# Mutating a minibinder against ribosomal protein uS9

The target is uS9, a protein of the eukaryotic small ribosomal subunit.

Target sequence: MPAKGPLQSVQVFGRKKTATAVAHCKRGNGLIKVKGRPLEMIKPRTLQYKLLEPVLLLGKERFAGVDIRVRVKGSGHVAQIYAIRQSISKALVAYYQKYVDEASKKQIKDILIQYDRTLLVADPRRCESKKFGGPGARARYQKSYR

Starting binder, 66 residues: SREELWREQKETFRDMVEDHDFEVSEEELDQYIDRILANPPDSPEMYEIIFERHNEAIQEVYAEQQ

Predicted structure:
Amino acid sequence: MPAKGPLQSVQVFGRKKTATAVAHCKRGNGLIKVKGRPLEMIKPRTLQYKLLEPVLLLGKERFAGVDIRVRVKGSGHVAQIYAIRQSISKALVAYYQKYVDEASKKQIKDILIQYDRTLLVADPRRCESKKFGGPGARARYQKSYR
Amino acid sequence: SREELWREQKETFRDMVEDHDFEVSEEELDQYIDRILANPPDSPEMYEIIFERHNEAIQEVYAEQQ
Repeated sequence: MPAKGPLQSVQVFGRKKTATAVAHCKRGNGLIKVKGRPLEMIKPRTLQYKLLEPVLLLGKERFAGVDIRVRVKGSGHVAQIYAIRQSISKALVAYYQKYVDEASKKQIKDILIQYDRTLLVADPRRCESKKFGGPGARARYQKSYR
Repeated sequence: SREELWREQKETFRDMVEDHDFEVSEEELDQYIDRILANPPDSPEMYEIIFERHNEAIQEVYAEQQ
């Protein structure tokens, strides 16, 4: 049994349009699941290879020491696929940065960016569609005129 | 909505707690989420900061169980 060490866990997110995926990456045995299902079972099948890209690019060996569990929400199935793939990529990069070493993290990050930047970089267009805090401070102040 | 954000982040943290088989009461979850969402950050980096706060909070849960 290992000595009490730091908890090797990181949580990250991925986004496409209004779809948000959250990935929980922890020390483990190479498990990757989305909504409790293996990655190969995620629909639509026409984009299955997009989901598999991080694993195929980096090799199963780099994922063998972690378990990654992803939850996703958002309207479009296609957008969800892109959010999930981003969350998996970011999770592995963050895990290596925090618990392995910076050189290995840099290698992984460079491989992913060189293939497709959207694996790690979120689309900034989402900010305008999310109005946190309800209708806004102006509505509350104007209501007080009564 | 603020209520939707709060609920979403609570579910997110609960999933992380469950993935580690940690035991955390609903009251403790609420307290962690209140701290995670305190002083909400500026918009462009909000979710990066919130998720780093999740990561800090799970380390605190682990430390209590040492």

All structures and binding outcomes here come from computer prediction, and none is measured.

The binder rests helices 1 and 3 against the target's strands. On helix 1, binder D15, M16, D19 and H20 meet a surface that includes target S9, H24, K26 and R71. On helix 3, binder Y47 and F51 lie against target F13, while E48 and E52 form salt bridges with target K90 and K98. Binder F22, I58, Q59 and Y62 gather around target L7.

Each mutant is made from, and compared with, the best design so far, called the template.

## P44D

Binder P44 sits in a loop with no steady target contact. What does an aspartate do here?

Result: Predicted affinity increases. D44 forms a salt bridge with target R125, which probably outweighs the lost hydrogen bond between binder Y62 and the backbone of target G5. This mutant becomes the template.

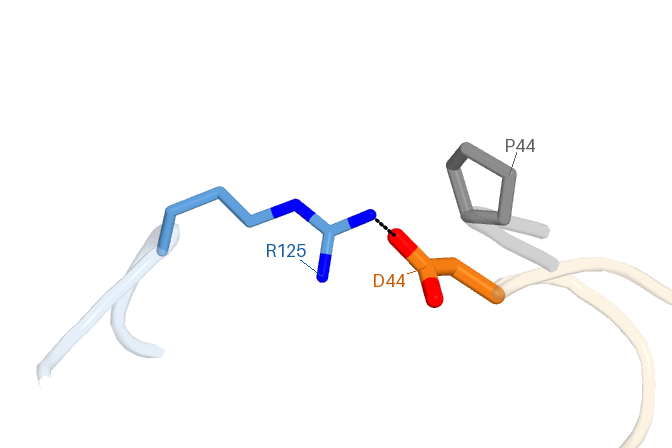
P44D beside target R125, with the old side chain gray, the new one orange and target residues blue. Dashes in these pictures mark polar contacts in a single prediction; the text goes by what most predictions agree on, which may be fewer bonds.

## Y47K

Binder Y47, on helix 3, packs against target F13. Can lysine take its place?

Result: Predicted binding is greatly reduced, and no reliable pose emerges. Lysine likely suits this spot poorly because it lacks a flat ring and brings positive charge near target R15.

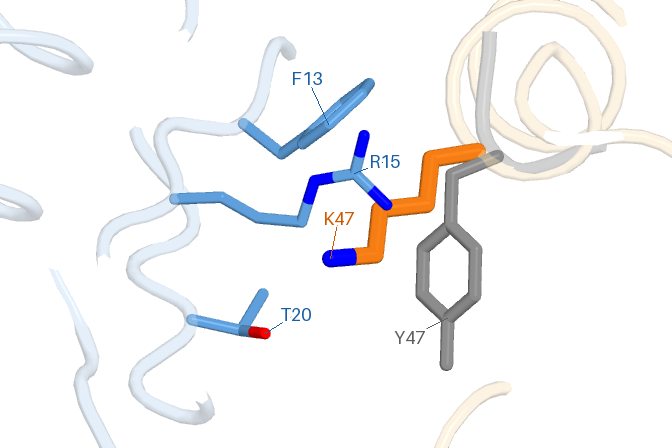
Y47K overlaid on the template's pose, with target F13, R15 and T20.

## T12N + H20D

On binder helix 1, T12 grazes target Q11 and V22, while H20 packs against target L7, H24 and K26 and hydrogen-bonds to S9 and H24. How do asparagine and aspartate fare?

Result: Predicted affinity decreases sharply, leaving the binder's placement uncertain. H20 has more contacts to lose, so it is the likelier cause, though the pair cannot establish that.

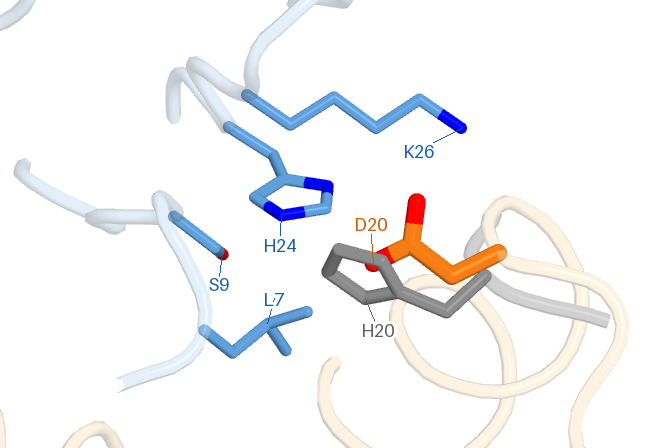
H20D overlaid on the template's pose, with target L7, S9, H24 and K26.

## T12S + Q59M

Binder T12 lightly touches target Q11 and V22. Binder Q59, on helix 3, packs against target L7 and hydrogen-bonds to its backbone. What happens with serine and methionine?

Result: The pair is predicted to diminish binding greatly, with no dependable pose. Methionine cannot reproduce the glutamine amide's hydrogen bond, a plausible cause, though T12S may contribute.

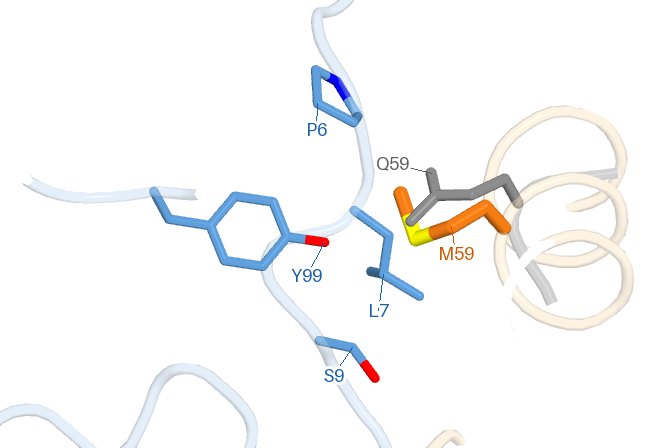
Q59M overlaid on the template's pose, with target P6, L7, S9 and Y99.

## H20D + F51A

Binder H20 sits among target L7, S9, H24 and K26, and F51 on binder helix 3 covers target Q11, V12, F13 and V22. What follows when both rings go?

Result: Predicted binding is much reduced, and the complex is not reliably modelled. H20D recurs from an earlier weak mutant, so the loss need not come from F51A.

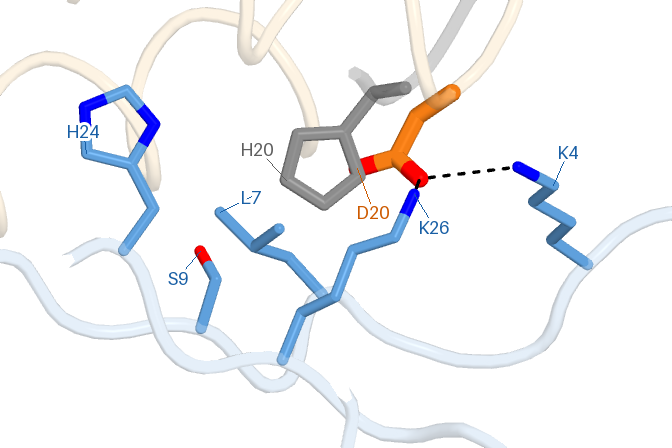
H20D with target K4, L7, S9, H24 and K26.

## D15H + H20D

Binder D15, on helix 1, forms a salt bridge with target R71, and binder H20 hydrogen-bonds to target S9 and H24. Can the two trade side chains?

Result: Predicted affinity decreases steeply, with no clear placement. Three weak mutants now share H20D, which suggests it is responsible and leaves the effect of D15H open.

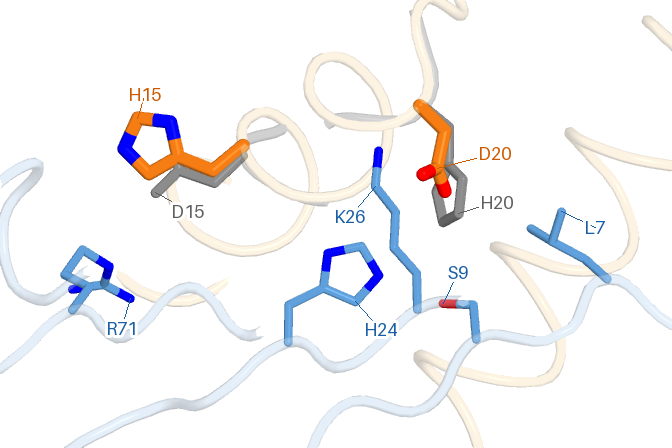
D15H + H20D overlaid on the template's pose, with target L7, S9, H24, K26 and R71.

## D19E + H54G

Binder D19, on helix 1, packs against and hydrogen-bonds to target H24, and makes a backbone hydrogen bond with K26. Binder H54, on helix 3, brushes target Q11. What do a longer acid and a glycine bring?

Result: Predicted binding is reduced. E19 packs against target K26 and forms salt bridges with K26 and R69, but the old hydrogen bonds disappear. G54 still only brushes target Q11. The new charge pairs may not repay the lost fit, or glycine may loosen the helix.

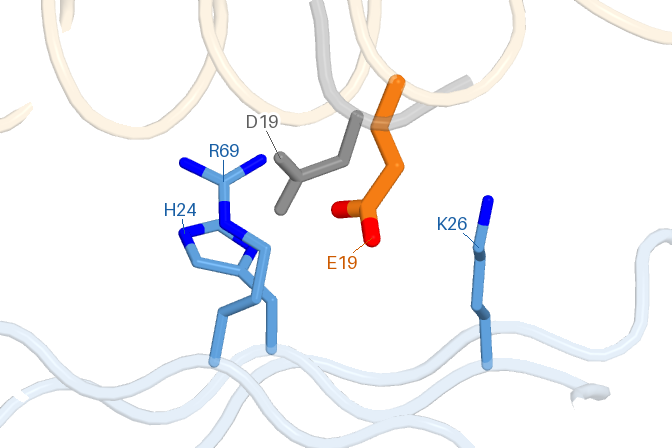
D19E with target H24, K26 and R69.

## E11K + N55Y

Binder E11, on helix 1, grazes target R71. Binder N55, on helix 3, packs against target V10 and hydrogen-bonds to the Q11 backbone. How does the interface respond to lysine and tyrosine?

Result: Predicted affinity decreases greatly, and no convincing pose remains. Tyrosine may be too bulky where a small amide meets the target backbone, and lysine may repel target R71.

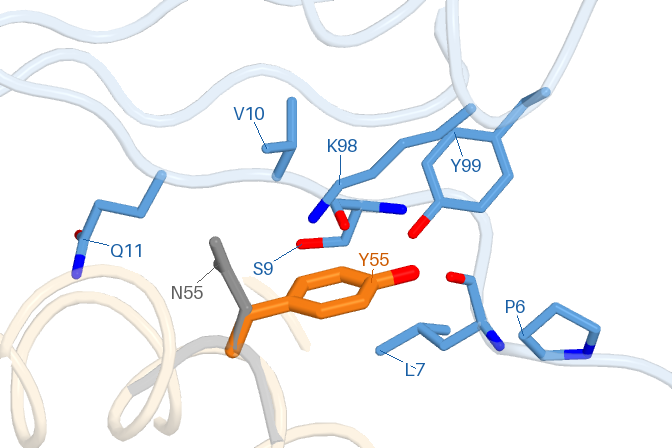
N55Y overlaid on the template's pose, with target P6, L7, S9, V10, Q11, K98 and Y99.

## T12I + Y47K

Binder T12 just reaches target Q11 and V22, and binder Y47 rests on target F13. What if isoleucine at 12 accompanies lysine at 47?

Result: Predicted binding is again far weaker, with the pose in doubt. Y47K does this alone, so it probably explains the loss, and T12I does not rescue it.

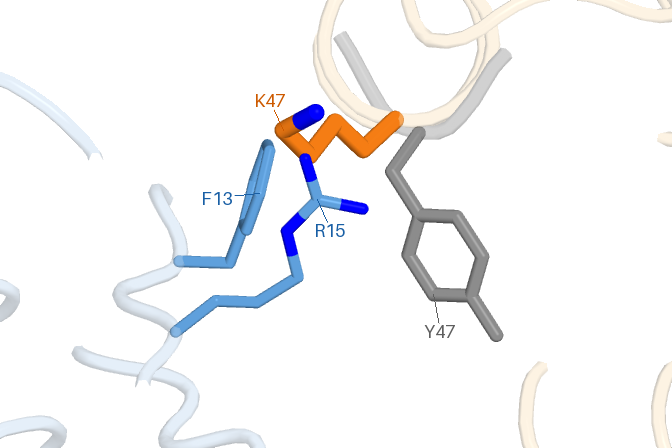
Y47K overlaid on the template's pose, with target F13 and R15.

## E11D + Y47W

Binder E11 is in marginal contact with target R71, and binder Y47 packs against target F13. Do a shorter acid and a larger ring suit them?

Result: These mutations are predicted to diminish binding strongly. W47 packs against target F13 and R15, while D11 has no steady contact. The contacts do not explain so large a loss, but keeping an aromatic ring evidently is not enough in this mutant.

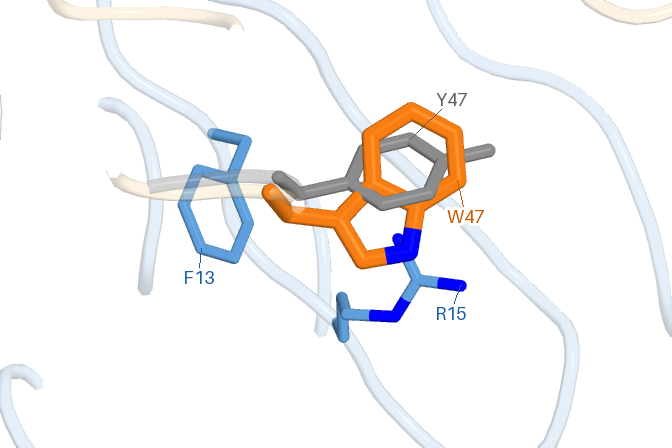
Y47W with target F13 and R15.

## E8Y + M16F

On binder helix 1, E8 skims target K73, and M16 packs against target Q11 and H24. What do two aromatic side chains do?

Result: Predicted affinity decreases heavily, and the binder has no well-defined position. A rigid phenylalanine may not fit where flexible methionine does, and E8Y removes an acid near a target lysine. Either could be responsible.

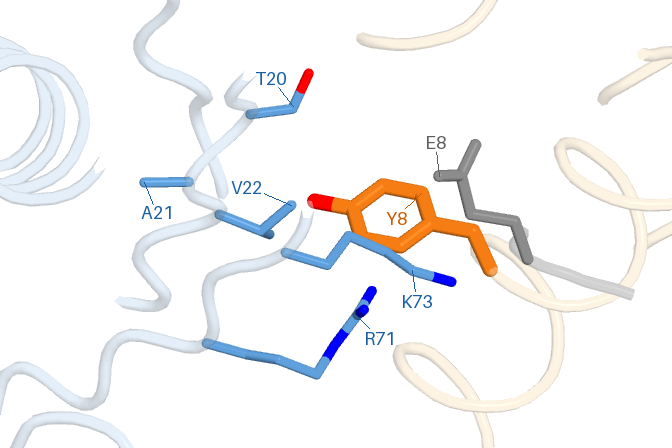
E8Y overlaid on the template's pose, with target T20, A21, V22, R71 and K73.

## H20M + Y62E

Binder H20 both packs and hydrogen-bonds around target S9 and H24. Binder Y62, late in helix 3, packs against target P6 and L7. Can methionine and glutamate stand in?

Result: Predicted binding is severely reduced, without a trustworthy pose. Methionine cannot mimic histidine's hydrogen bonding, and glutamate is a poor partner for proline and leucine, so both may contribute.

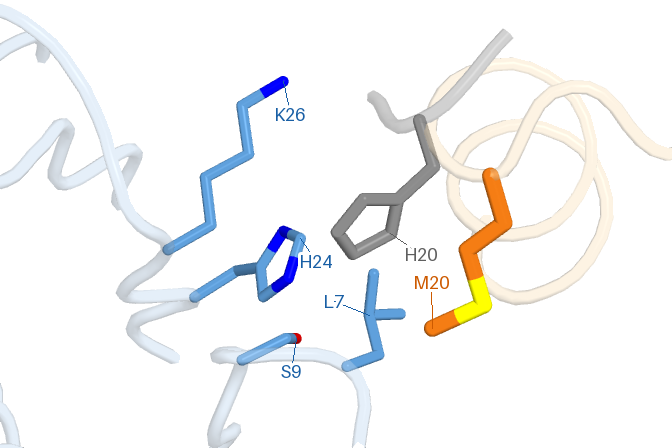
H20M overlaid on the template's pose, with target L7, S9, H24 and K26.

## E48P + Y62F

On binder helix 3, E48 packs against target F13 and forms a salt bridge with K90, while Y62 lies on target P6 and L7. How do proline and phenylalanine compare?

Result: Predicted affinity decreases. P48 still touches target F13 but has no salt bridge, and F62 keeps target L7 but loses P6. These losses, or proline straining the helix, could account for the decline.

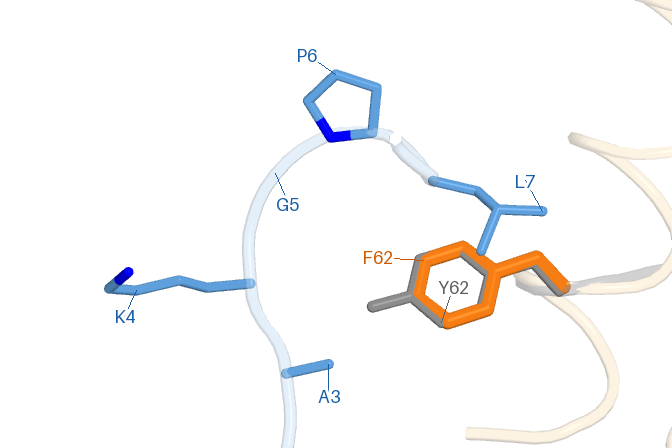
Y62F with target A3, K4, G5, P6 and L7.

## D15H + L37M

Binder D15 pairs with the charge of target R71, while L37 on binder helix 2 has no steady target contact. What comes of histidine and methionine?

Result: Predicted binding is improved, and both mutations enter the template. H15 hydrogen-bonds to and packs against target R71, binder T12 now packs against target V22, and M37 stays off the interface. A ring against the arginine may serve better than the salt bridge, although an indirect effect of L37M remains possible.

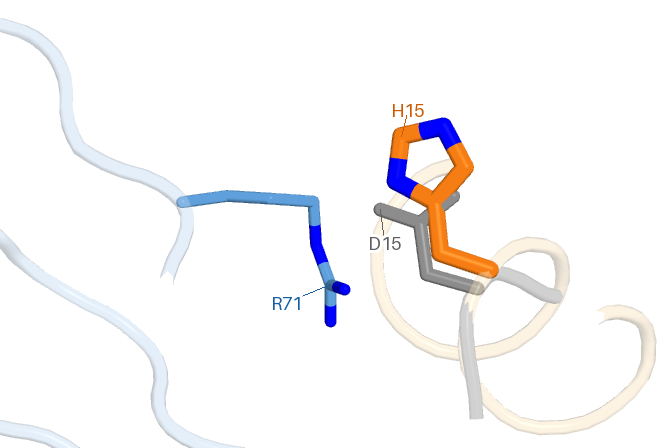
D15H with target R71.

## Y47G + F51D

Binder Y47 now packs against target F13 and R15, and binder F51 against target Q11, V12, F13 and V22. What happens with glycine and aspartate?

Result: Predicted affinity decreases drastically, with no credible pose. Glycine removes the packing at 47, and aspartate puts a charge on a largely nonpolar patch. Either change could be costly.

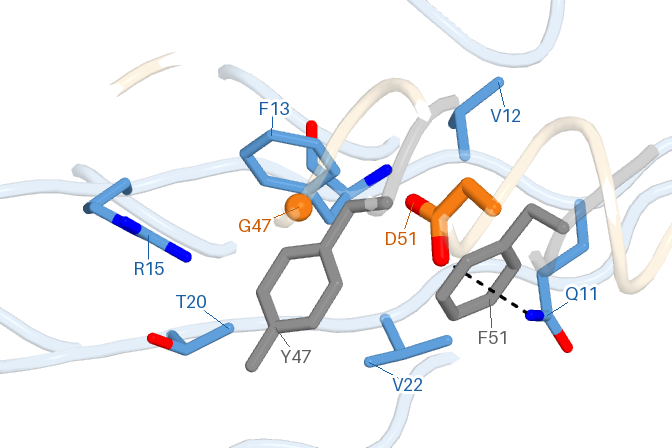
Y47G + F51D with target Q11, V12, F13, R15, T20 and V22.

## H20D

Binder H20 still packs against target L7, H24 and K26 and hydrogen-bonds to S9 and H24. What does aspartate do on its own?

Result: This single mutation is predicted to diminish binding greatly, leaving the pose unresolved. It is therefore a sufficient explanation for the earlier H20D losses. Even with target K26 nearby, a short acid apparently cannot replace a ring that both packs and hydrogen-bonds.

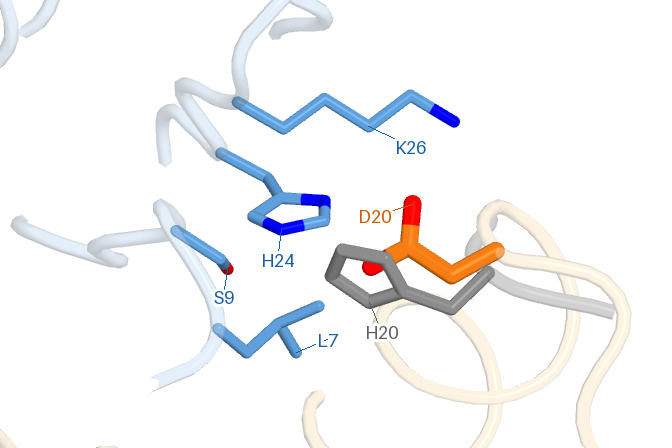
H20D overlaid on the template's pose, with target L7, S9, H24 and K26.

## D19H + H20V

Binder D19 contacts target H24 and K26 and now also forms a salt bridge with R71. Its neighbor H20 hydrogen-bonds to target S9 and H24. How do histidine and valine fare?

Result: Predicted binding is sharply reduced, and the binder cannot be placed with assurance. Histidine removes the negative charge at 19 and valine has no polar side chain, so the network around target H24 probably unravels.

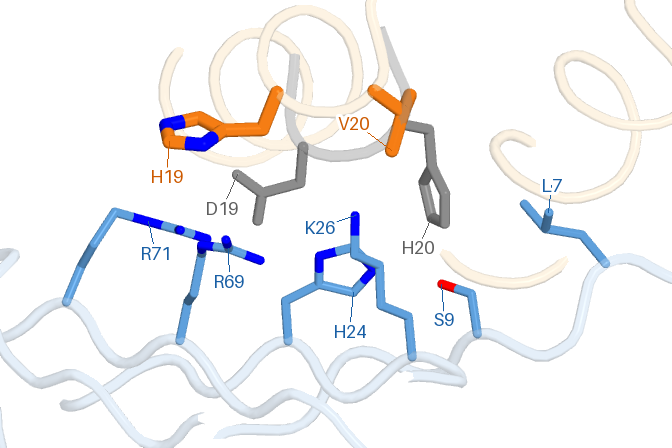
D19H + H20V overlaid on the template's pose, with target L7, S9, H24, K26, R69 and R71.

## I33A + F51A

Binder I33, on helix 2, has no steady target contact, while binder F51 spans target Q11, V12, F13 and V22. What do two alanines do?

Result: The pair is predicted to boost binding, and both mutations are kept. A51 packs only against target F13, and A33 makes no steady contact. Binder I50 and H54 now pack against F13 too, while binder E48 no longer does. The smaller side chain may let helix 3 settle differently around F13, though I33A could share the credit.

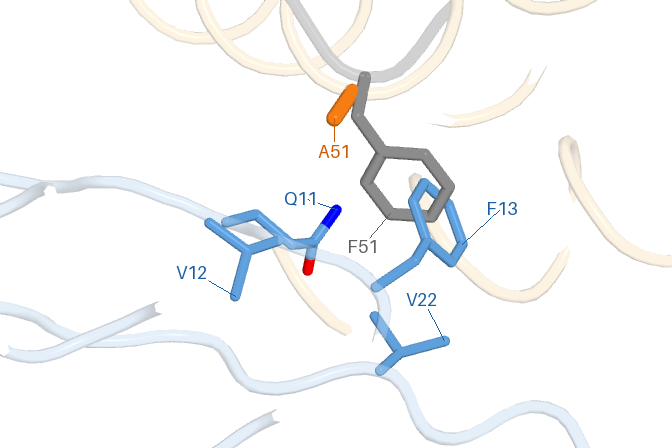
F51A with target Q11, V12, F13 and V22.

## The final design

The best design carries D15H + I33A + L37M + P44D + F51A. Its predicted binding is greatly improved over the start, and its interface is modelled with confidence.

Final sequence: SREELWREQKETFRHMVEDHDFEVSEEELDQYADRIMANPPDSDEMYEIIAERHNEAIQEVYAEQQ

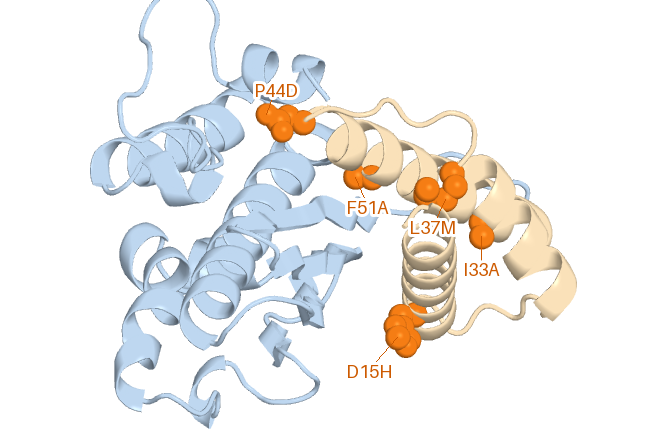
The whole final complex, with the target pale blue, the binder pale orange and side chains that differ from the start as orange spheres.

## What uS9 wants from a binder

On binder helix 1, the predictions favor histidine at 20, packing and hydrogen-bonding around target S9 and H24, supported by a short acid at 19 and methionine at 16. Histidine at 15 appears to suit target R71. In the binder's loop, aspartate at 44 is favored, although its salt bridge with target R125 is absent from the final model.

On binder helix 3, they favor tyrosine at 47 against target F13 and R15. Position 51 needs no ring, since alanine serves alongside I33A, with binder I50 and H54 helping to cover target F13. The best design also retains amides at 55 and 59 for hydrogen bonds to the target backbone, glutamate at 52 for target K98, and nonpolar packing from binder F22, I58 and Y62 on target L7.

The clearest mutations to avoid are H20D and Y47K, each predicted to be very costly alone. Evidence from paired mutations also argues, less firmly, against other replacements at binder 19, 20 and 47, bulky rings at 16 or 55, methionine at 59, acids at 51 or 62, and proline or glycine within helix 3.